Side-chain changes in a minibinder against a STAS domain-containing protein

The target was a STAS domain-containing protein from Desulfovibrionales, with the sequence: MQTSNPSEGVVIAEVPEGTLTASNVDPFREEFNRILSESHDLKVLILDLSGFTFMDSAGLGTLIALLKKSSEQGREIKLAGLRKEVRVVFEITRAYKLFDIFDTTEEALRVVE

The starting minibinder had the sequence: MDEEEARDRLLADAPAVEKVFEEMGEYFEERGDEEGVRVIDEAKRDWKRYRREFERERERERRRRRRRRRR

Modelled complex:
């Protein structure tokens, strides 16, 4: 993931083009956790998911686990750029109720505390 | 890939999706979010209906394949 720090306490992490599935959730989780551990002042992480062309249930489950972990640390996760194929997964499972979802990272950044 | 293919792949992965529903329910319960729990319960019911339709299609395909087998 490529990251940027547009303002204090805010990180944007951009996923590379590909998928989030059972075959690659571990590297994704490790990189996510590294971002959290390296940024002591991090309050909001914006995940730009526009690179993902597909996500299975293992991928979604991984995102939910990371949301829970971040919440325990008082940190907020925002999602941006979901492609329509990934949106279907969120819609069928109602996962959009757990996440703050935006069309773009710019929109997500605009509402940051 | 399109929205229909994404849906069909999710339906084929039913045990993993049920685990996702469990995790989402726990998330809302821990926060005391009764509306969220209700939404997940409704999603589980919708999921069972979609799975029944998916399983009917698989059964029709199996019967078609058995009719084409010589033994």
């Amino acid at each position: 993931m490529q990251t940027s720090n547009p303002s204090e306490g805010v990180v944007i992490a951009e996923v590379p083009e590909g998928t989030l599935t059972a075959s690659n959730v571990d590297p994704f989780r490790e990189e996510f956790n590294r971002i959290l551990s390296e940024s002591h002042d991090l309050k909001v992480l914006i995940l730009d998911l526009s690179g993902f062309t597909f996500m299975d249930s293992a991928g979604l489950g991984t995102l939910i686990a990371l949301l829970k972990k971040s919440s325990e640390q008082g940190r907020e996760i925002k999602l941006a750029g979901l492609r329509k194929e990934v949106r279907v997964v969120f819609e069928i499972t109602r996962a959009y109720k757990l996440f703050d979802i935006f069309d773009t990272t710019e929109e997500a950044l605009r509402v940051v505390e | 890939m399109d929205e229909e293919e994404a849906r069909d792949r999710l339906l084929a992965d039913a045990p993993a999706v049920e685990k996702v529903f469990e995790e989402m329910g726990e998330y809302f319960e821990e926060r005391g979010d009764e509306e969220g729990v209700r939404v997940i319960d409704e999603a589980k019911r919708d999921w069972k209906r979609y799975r029944r339709e998916f399983e009917r299609e698989r059964e029709r395909e199996r019967r078609r394949r058995r009719r084409r087998r010589r033994r």

All structures and binding outcomes described here come from computation, not from experiment.

The first mutant carried p.Glu23Met, in the binder's second helix, where Glu23 had made a hydrogen bond involving the backbone with target Lys68. The change was predicted to boost binding and was carried forward. Met23 lay against target Gly61, Ile64 and Ala65, while binder Glu30 picked up a salt bridge to Lys68. That stretch of target helix is largely nonpolar, so it probably suited a flexible hydrophobic side chain better than a charged one.

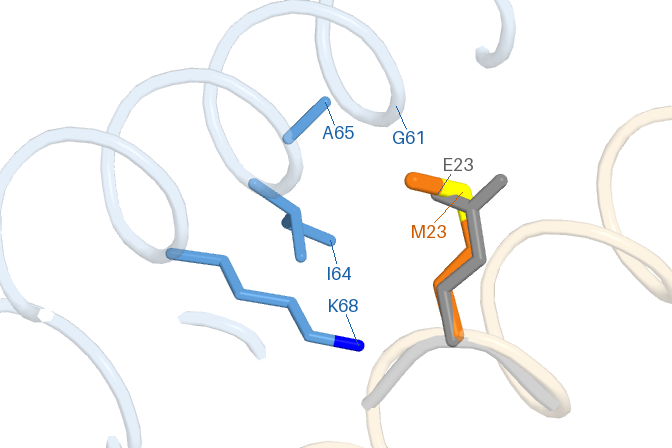
Position 23 in p.Glu23Met beside target Gly61, Ile64, Ala65 and Lys68, with the old side chain gray, the new one orange and target residues blue. Dashes in these pictures mark polar contacts in a single prediction; only those that persist from model to model count as bonds in the text.

Next came p.Arg7Phe + p.Val20Glu. In the starting model, Arg7 of the first helix had rested on target Ile92, and Val20 of the second on Ser57 and Leu60. The pair was computed to be strongly unfavorable and was dropped. No reliable bound arrangement emerged. Pressing a carboxylate against leucine would cost it its surrounding water, a plausible explanation, although Phe7 may also have contributed.

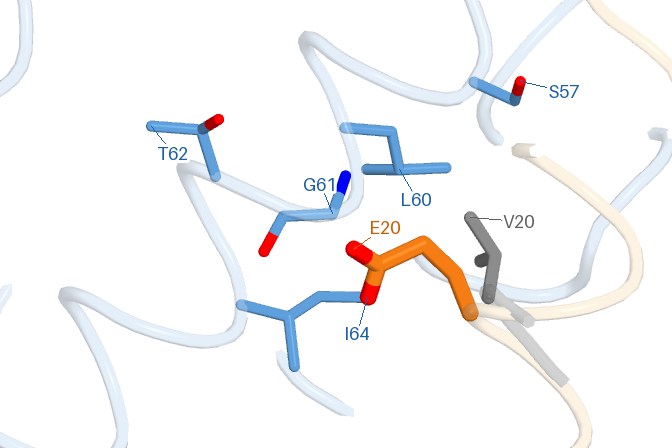
The p.Val20Glu change, laid onto the earlier design's pose, near target Ser57, Leu60, Gly61, Thr62 and Ile64.

In p.Ala43Met + p.Tyr50Ser, both changes lay in the third helix. Ala43 had touched target Arg94, whereas Tyr50 had no lasting target contact. Binding was predicted to diminish, so neither was kept. Met43 reached Thr93 as well as Arg94, and Ser50 stayed clear of the target. However, binder Met24 lost Thr93, Phe28 lost Lys97, and Glu30 came near the like-charged target Glu72. Extra bulk at 43 may have shifted the helices, or losing Tyr50 may have loosened the binder itself.

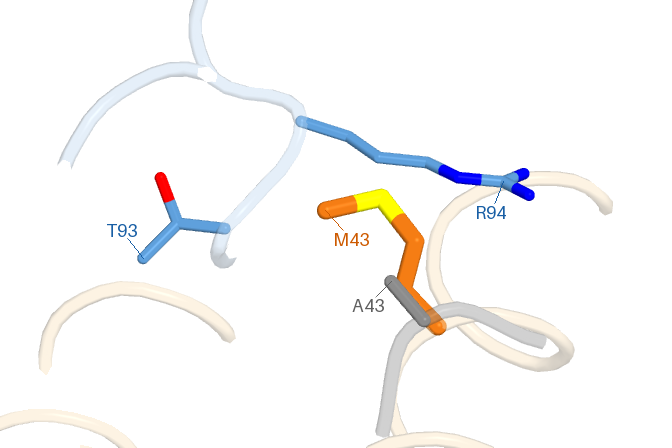
The p.Ala43Met change with target Thr93 and Arg94.

The mutant p.Arg9Ala + p.Met23Tyr altered a first-helix residue that lay on target Phe54, along with the methionine covering Gly61, Ile64 and Ala65. A large drop in predicted binding followed, and the pair was discarded. The complex could not be modelled with confidence. Alanine may have been too short to cover Phe54, or a rigid ring may have fitted poorly where methionine could bend.

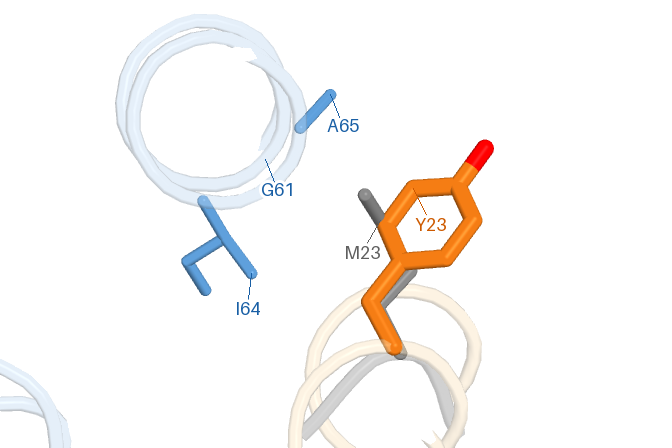
The p.Met23Tyr change with target Gly61, Ile64 and Ala65.

With p.Met24Leu, the change fell on a second-helix residue nestled among target Ile64, Thr93, Ala95 and Leu98. It was computed to be favorable and joined Met23 in the best design so far. Leu24 kept the same partners. Elsewhere, binder Ala6 gained Val88, Leu10 gained Asp56 and Val20 gained Thr93, while Arg7 and Leu10 drew back from Ile92 and Asp13 lost its hydrogen bond to Ser57. Leucine has fewer rotatable bonds than methionine and may have filled this hydrophobic site at a smaller cost in flexibility.

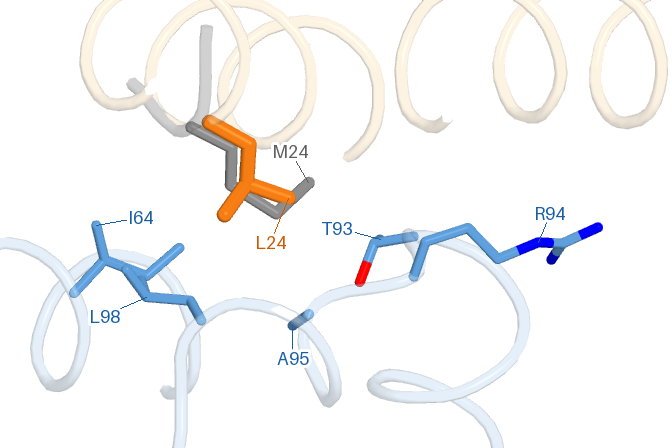
The p.Met24Leu change among target Ile64, Thr93, Arg94, Ala95 and Leu98.

The pair p.Arg31Leu + p.Gly36Tyr involved two marginal contacts: Arg31, in the second helix, grazed target Ser71, and Gly36, in the third, grazed Lys97. This mutant was predicted to diminish binding and was set aside. Tyr36 settled against Lys97, while Leu31 found no stable partner. These contacts do not explain the decline, but they show that an added contact need not improve a design.

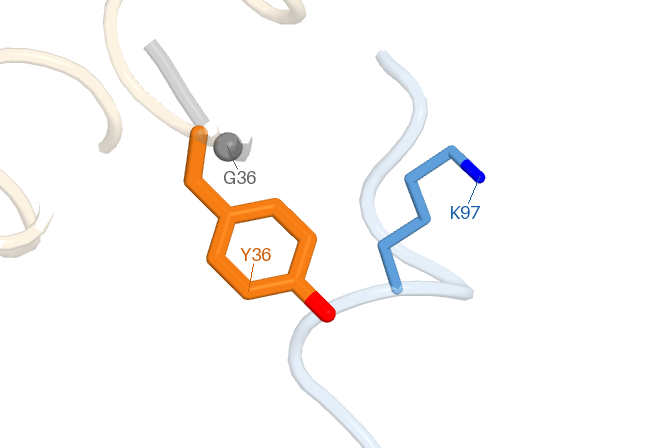
The p.Gly36Tyr change with target Lys97.

In p.Asp2Thr + p.Ala43Gly, the binder's Asp2, in the N-terminal loop, had only brushed target Glu85, and Ala43 had rested on Arg94. Together the changes were predicted to boost binding, and both were retained. Thr2 still brushed Glu85, and Gly43 lightly touched Ile92 and Arg94. Binder Ile40 now met Arg94, while Val39 lost its packing against Lys97. Removing a negative charge near Glu85 could have helped, as could making room beside Arg94; neither change was tested alone.

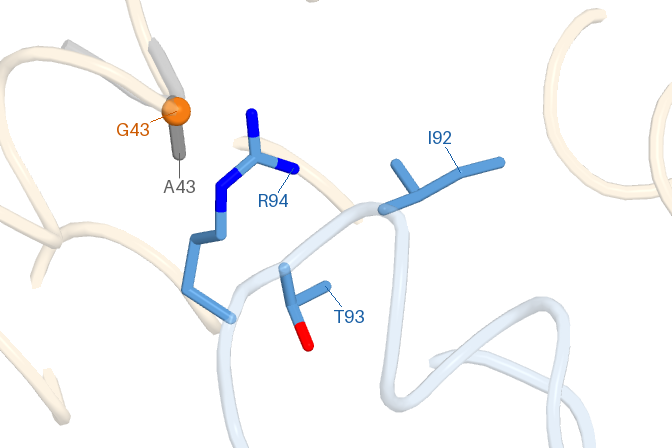
The p.Ala43Gly change with target Ile92, Thr93 and Arg94.

The change p.Val17Ala shortened a second-helix side chain that made only glancing contact with target Ser57, Ile92 and Thr93. It was computed to be unfavorable, and valine stayed. Ala17 formed a backbone hydrogen bond with Ser57, and neighboring contacts were reshuffled: binder Arg7 and Leu10 gained Ile92 as Phe21 lost it, Leu10 left Asp56, and Ala6 traded Val88 for Glu85. Despite its light contacts, valine may have been a spacer of the right size.

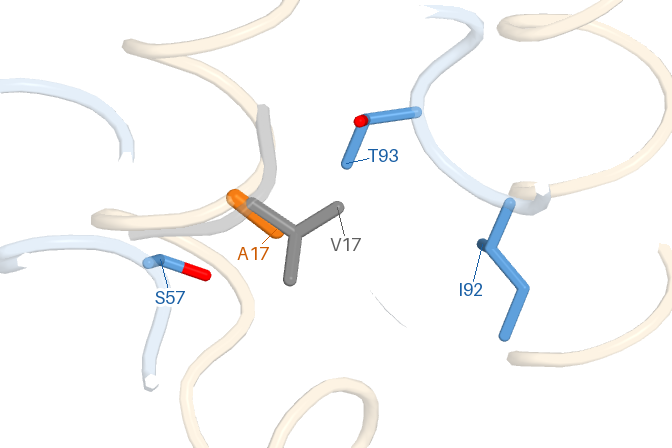
The p.Val17Ala change with target Ser57, Ile92 and Thr93.

For p.Arg7Leu, the original arginine by now only skimmed target Val88 and Ile92. Predicted binding was essentially unchanged, so Arg7 remained. Leu7 skimmed the same residues, although binder Ala6 gained Glu85 and Leu10 gained Val88. Position 7 probably sat too far from this nonpolar patch for leucine to bury much surface.

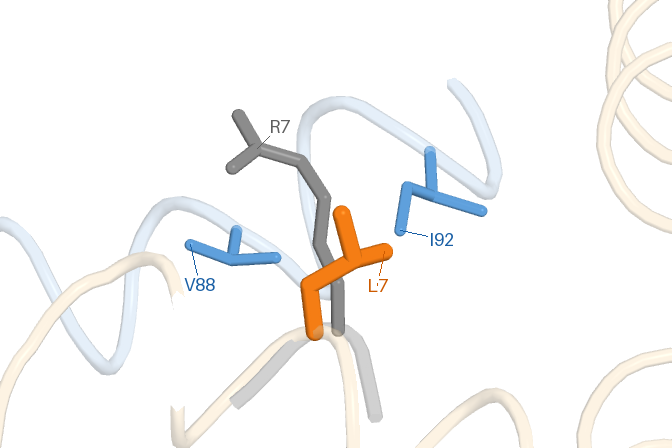
The p.Arg7Leu change with target Val88 and Ile92.

The mutant p.Arg9Tyr + p.Trp47Tyr replaced the arginine lying on target Phe54 and the third-helix tryptophan lying on Ile92. The combination was computed to be favorable, and both tyrosines entered the best design so far. Tyr9 covered Asp56 as well as Phe54, and Tyr47 held on to Ile92. Binder Leu10 gained Val88 and Ile92, and Glu35 reached Lys97, while Met1 left Glu85. An aromatic ring is a natural partner for Phe54, but the smaller ring at 47 might equally have let the helices settle closer.

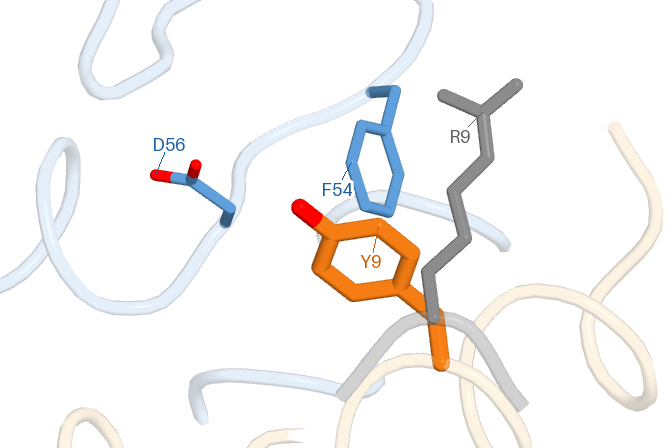
The p.Arg9Tyr change with target Phe54 and Asp56.

At the binder's N-terminus, p.Met1Pro + p.Thr2Ser changed residues that rested on target Phe54 and brushed Glu85, respectively. The pair was computed to be neutral and was not adopted. Pro1 and Ser2 reproduced those contacts, suggesting that this loop made few demands on side-chain shape.

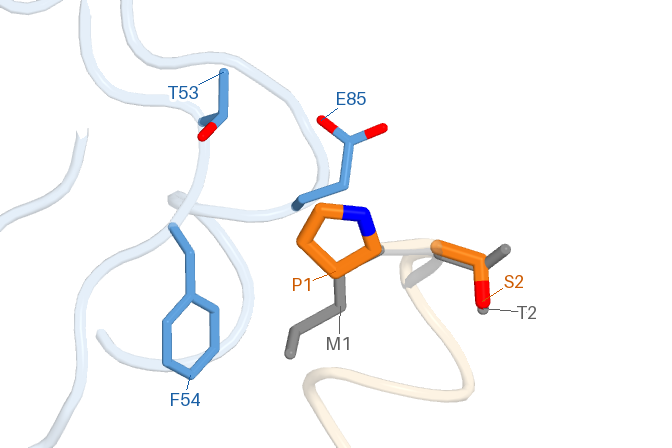
The p.Met1Pro + p.Thr2Ser changes with target Thr53, Phe54 and Glu85.

The change p.Glu3Arg reversed the charge of a first-helix residue lying against target Lys84 and Val88. It made no appreciable difference to predicted binding, and Glu3 was kept. Arg3 preserved both contacts and added a hydrogen bond to the Lys84 backbone and a salt bridge to target Glu91. Such polar interactions compete with water, which may be why they brought no net gain.

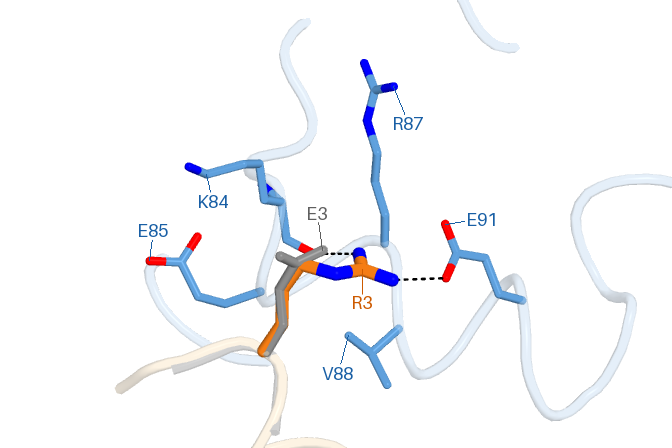
The p.Glu3Arg change with target Lys84, Glu85, Arg87, Val88 and Glu91.

In p.Glu3Phe + p.Gly43Tyr, rings replaced the glutamate on target Lys84 and Val88 and the glycine close to Ile92 and Arg94. The mutant was predicted to diminish binding sharply and was abandoned. It yielded no trustworthy model of the complex. Crowding at 43 would fit the earlier methionine and glycine results, but every change there came with a second one, and Phe3 cannot be cleared.

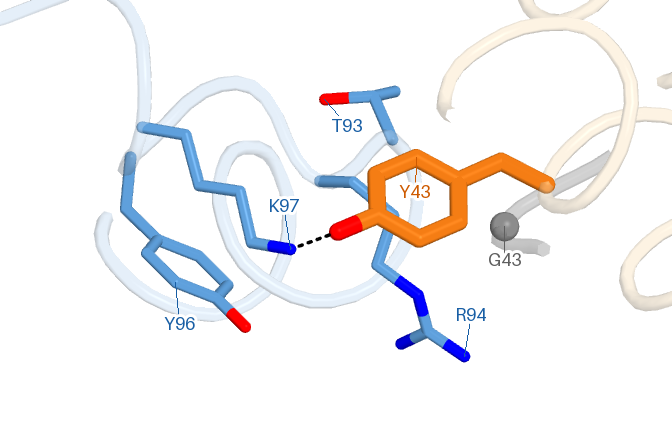
The p.Gly43Tyr change with target Thr93, Arg94, Tyr96 and Lys97.

With p.Val17Phe, the valine lightly touching target Ser57, Ile92 and Thr93 was enlarged. This was computed to be highly unfavorable, so valine again stayed. Phe17 pressed against Ser57, Val89 and Thr93. Binder Ala6 gained Glu85, Leu10 gained Phe54 and Met23 regained Ala65, but Tyr9 lost Asp56 and Glu35 lost Lys97. The ring may have wedged the binder out of its preferred seating. Together with the alanine result, this pointed to a site that needed a medium-sized side chain.

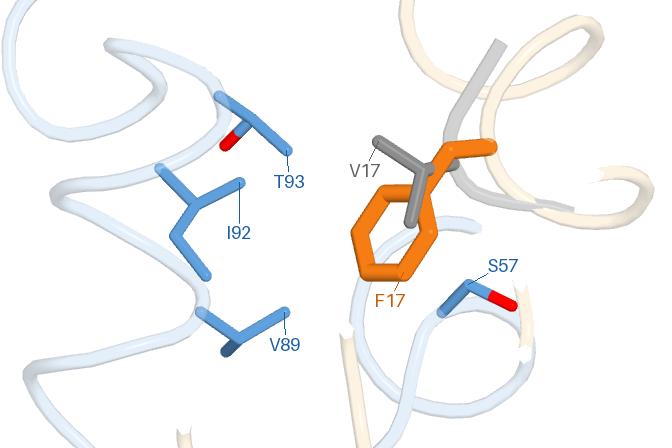
The p.Val17Phe change with target Ser57, Val89, Ile92 and Thr93.

The mutant p.Tyr27Ile removed a second-helix ring that spanned target Leu67, Lys68 and Leu98. Predicted binding held about level, and Tyr27 was left in place. Ile27 kept Lys68 and Leu98 but did not reach Leu67. Nonpolar cover of those remaining partners was apparently sufficient.

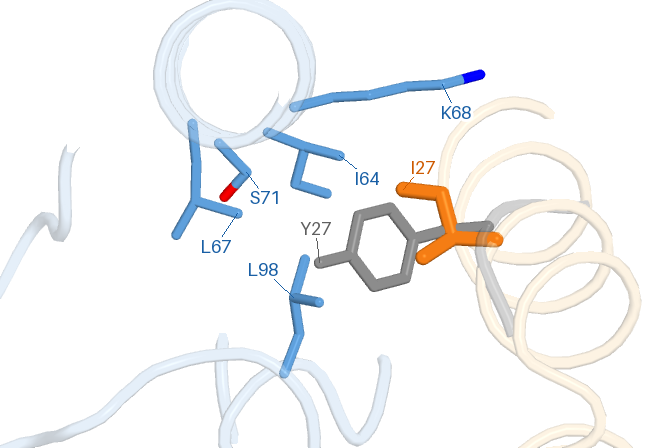
The p.Tyr27Ile change with target Ile64, Leu67, Lys68, Ser71 and Leu98.

In p.Glu3Arg + p.Arg71Gln, the glutamate on target Lys84 and Val88 was changed along with the binder's C-terminal arginine, which had no persistent target contact. The computed effect was negligible, and neither change was taken up. Arg3 again bonded to the Lys84 backbone and paired with Glu91, while Gln71 stayed unengaged, in keeping with the result for Arg3 alone.

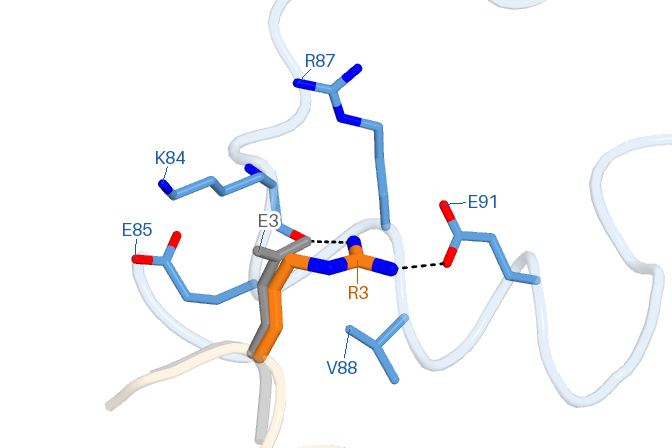
The p.Glu3Arg change with target Lys84, Glu85, Arg87, Val88 and Glu91.

The change p.Met1Val shortened the N-terminal residue resting on target Phe54. It was predicted neither to boost nor to diminish binding, so Met1 stayed. Val1 also rested on Phe54, as proline had, suggesting that various nonpolar side chains could serve there.

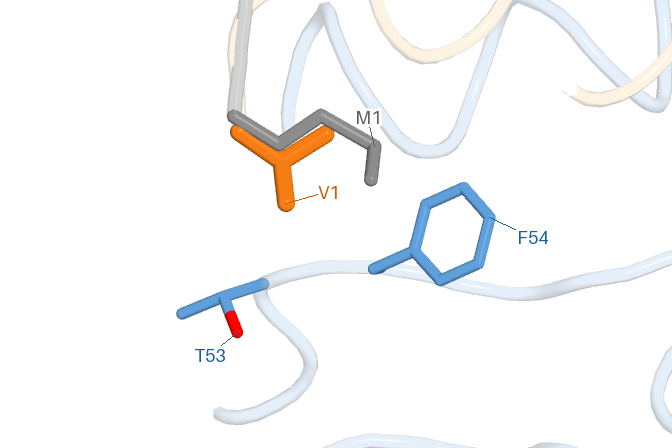
The p.Met1Val change with target Thr53 and Phe54.

The best design overall carried p.Asp2Thr + p.Arg9Tyr + p.Glu23Met + p.Met24Leu + p.Ala43Gly + p.Trp47Tyr. Its predicted binding was far better than that of the starting design, and its interface was modelled with confidence. Its sequence was: MTEEEARDYLLADAPAVEKVFEMLGEYFEERGDEEGVRVIDEGKRDYKRYRREFERERERERRRRRRRRRR

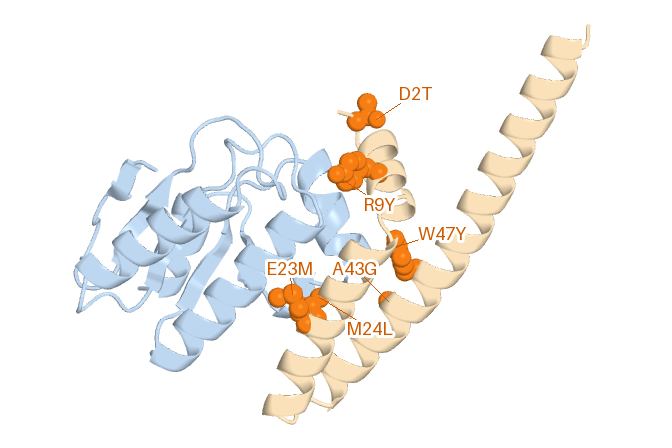
The whole final complex, with the target pale blue, the binder pale orange and the side chains that differ from the start as orange spheres.

Against this target, the predictions favored a broad nonpolar face built around the binder's second helix. The clearest evidence was for methionine at 23, over target Gly61 and Ile64, and leucine at 24, among Ile64, Thr93, Ala95 and Leu98. Binder Val20, Phe21, Tyr27 and Phe28 extended that face across Leu60, Thr93, Leu67 and Leu98, with isoleucine acceptable at 27. Binder Ala6 and Leu10 covered the patch formed by Phe54, Val88, Val89 and Ile92. Tyrosines at 9 and 47, on Phe54 and Ile92, were favored as a pair. Around this face, binder Glu30, Glu35 and Asp46 formed salt bridges with target Lys68, Lys97 and Arg94, though their value was not tested directly.

The predictions also favored keeping valine at 17 over either alanine or phenylalanine. Less certainly, because the changes came in pairs, they favored glycine at 43 and argued against bulk there, a negative charge at 20, a ring at 23 and alanine at 9. Little was gained from nonpolar swaps at 1, leucine at 7 or extra polar bonds at 3. Overall, the models preferred side chains that fitted the target's nonpolar surface over those that merely added contacts.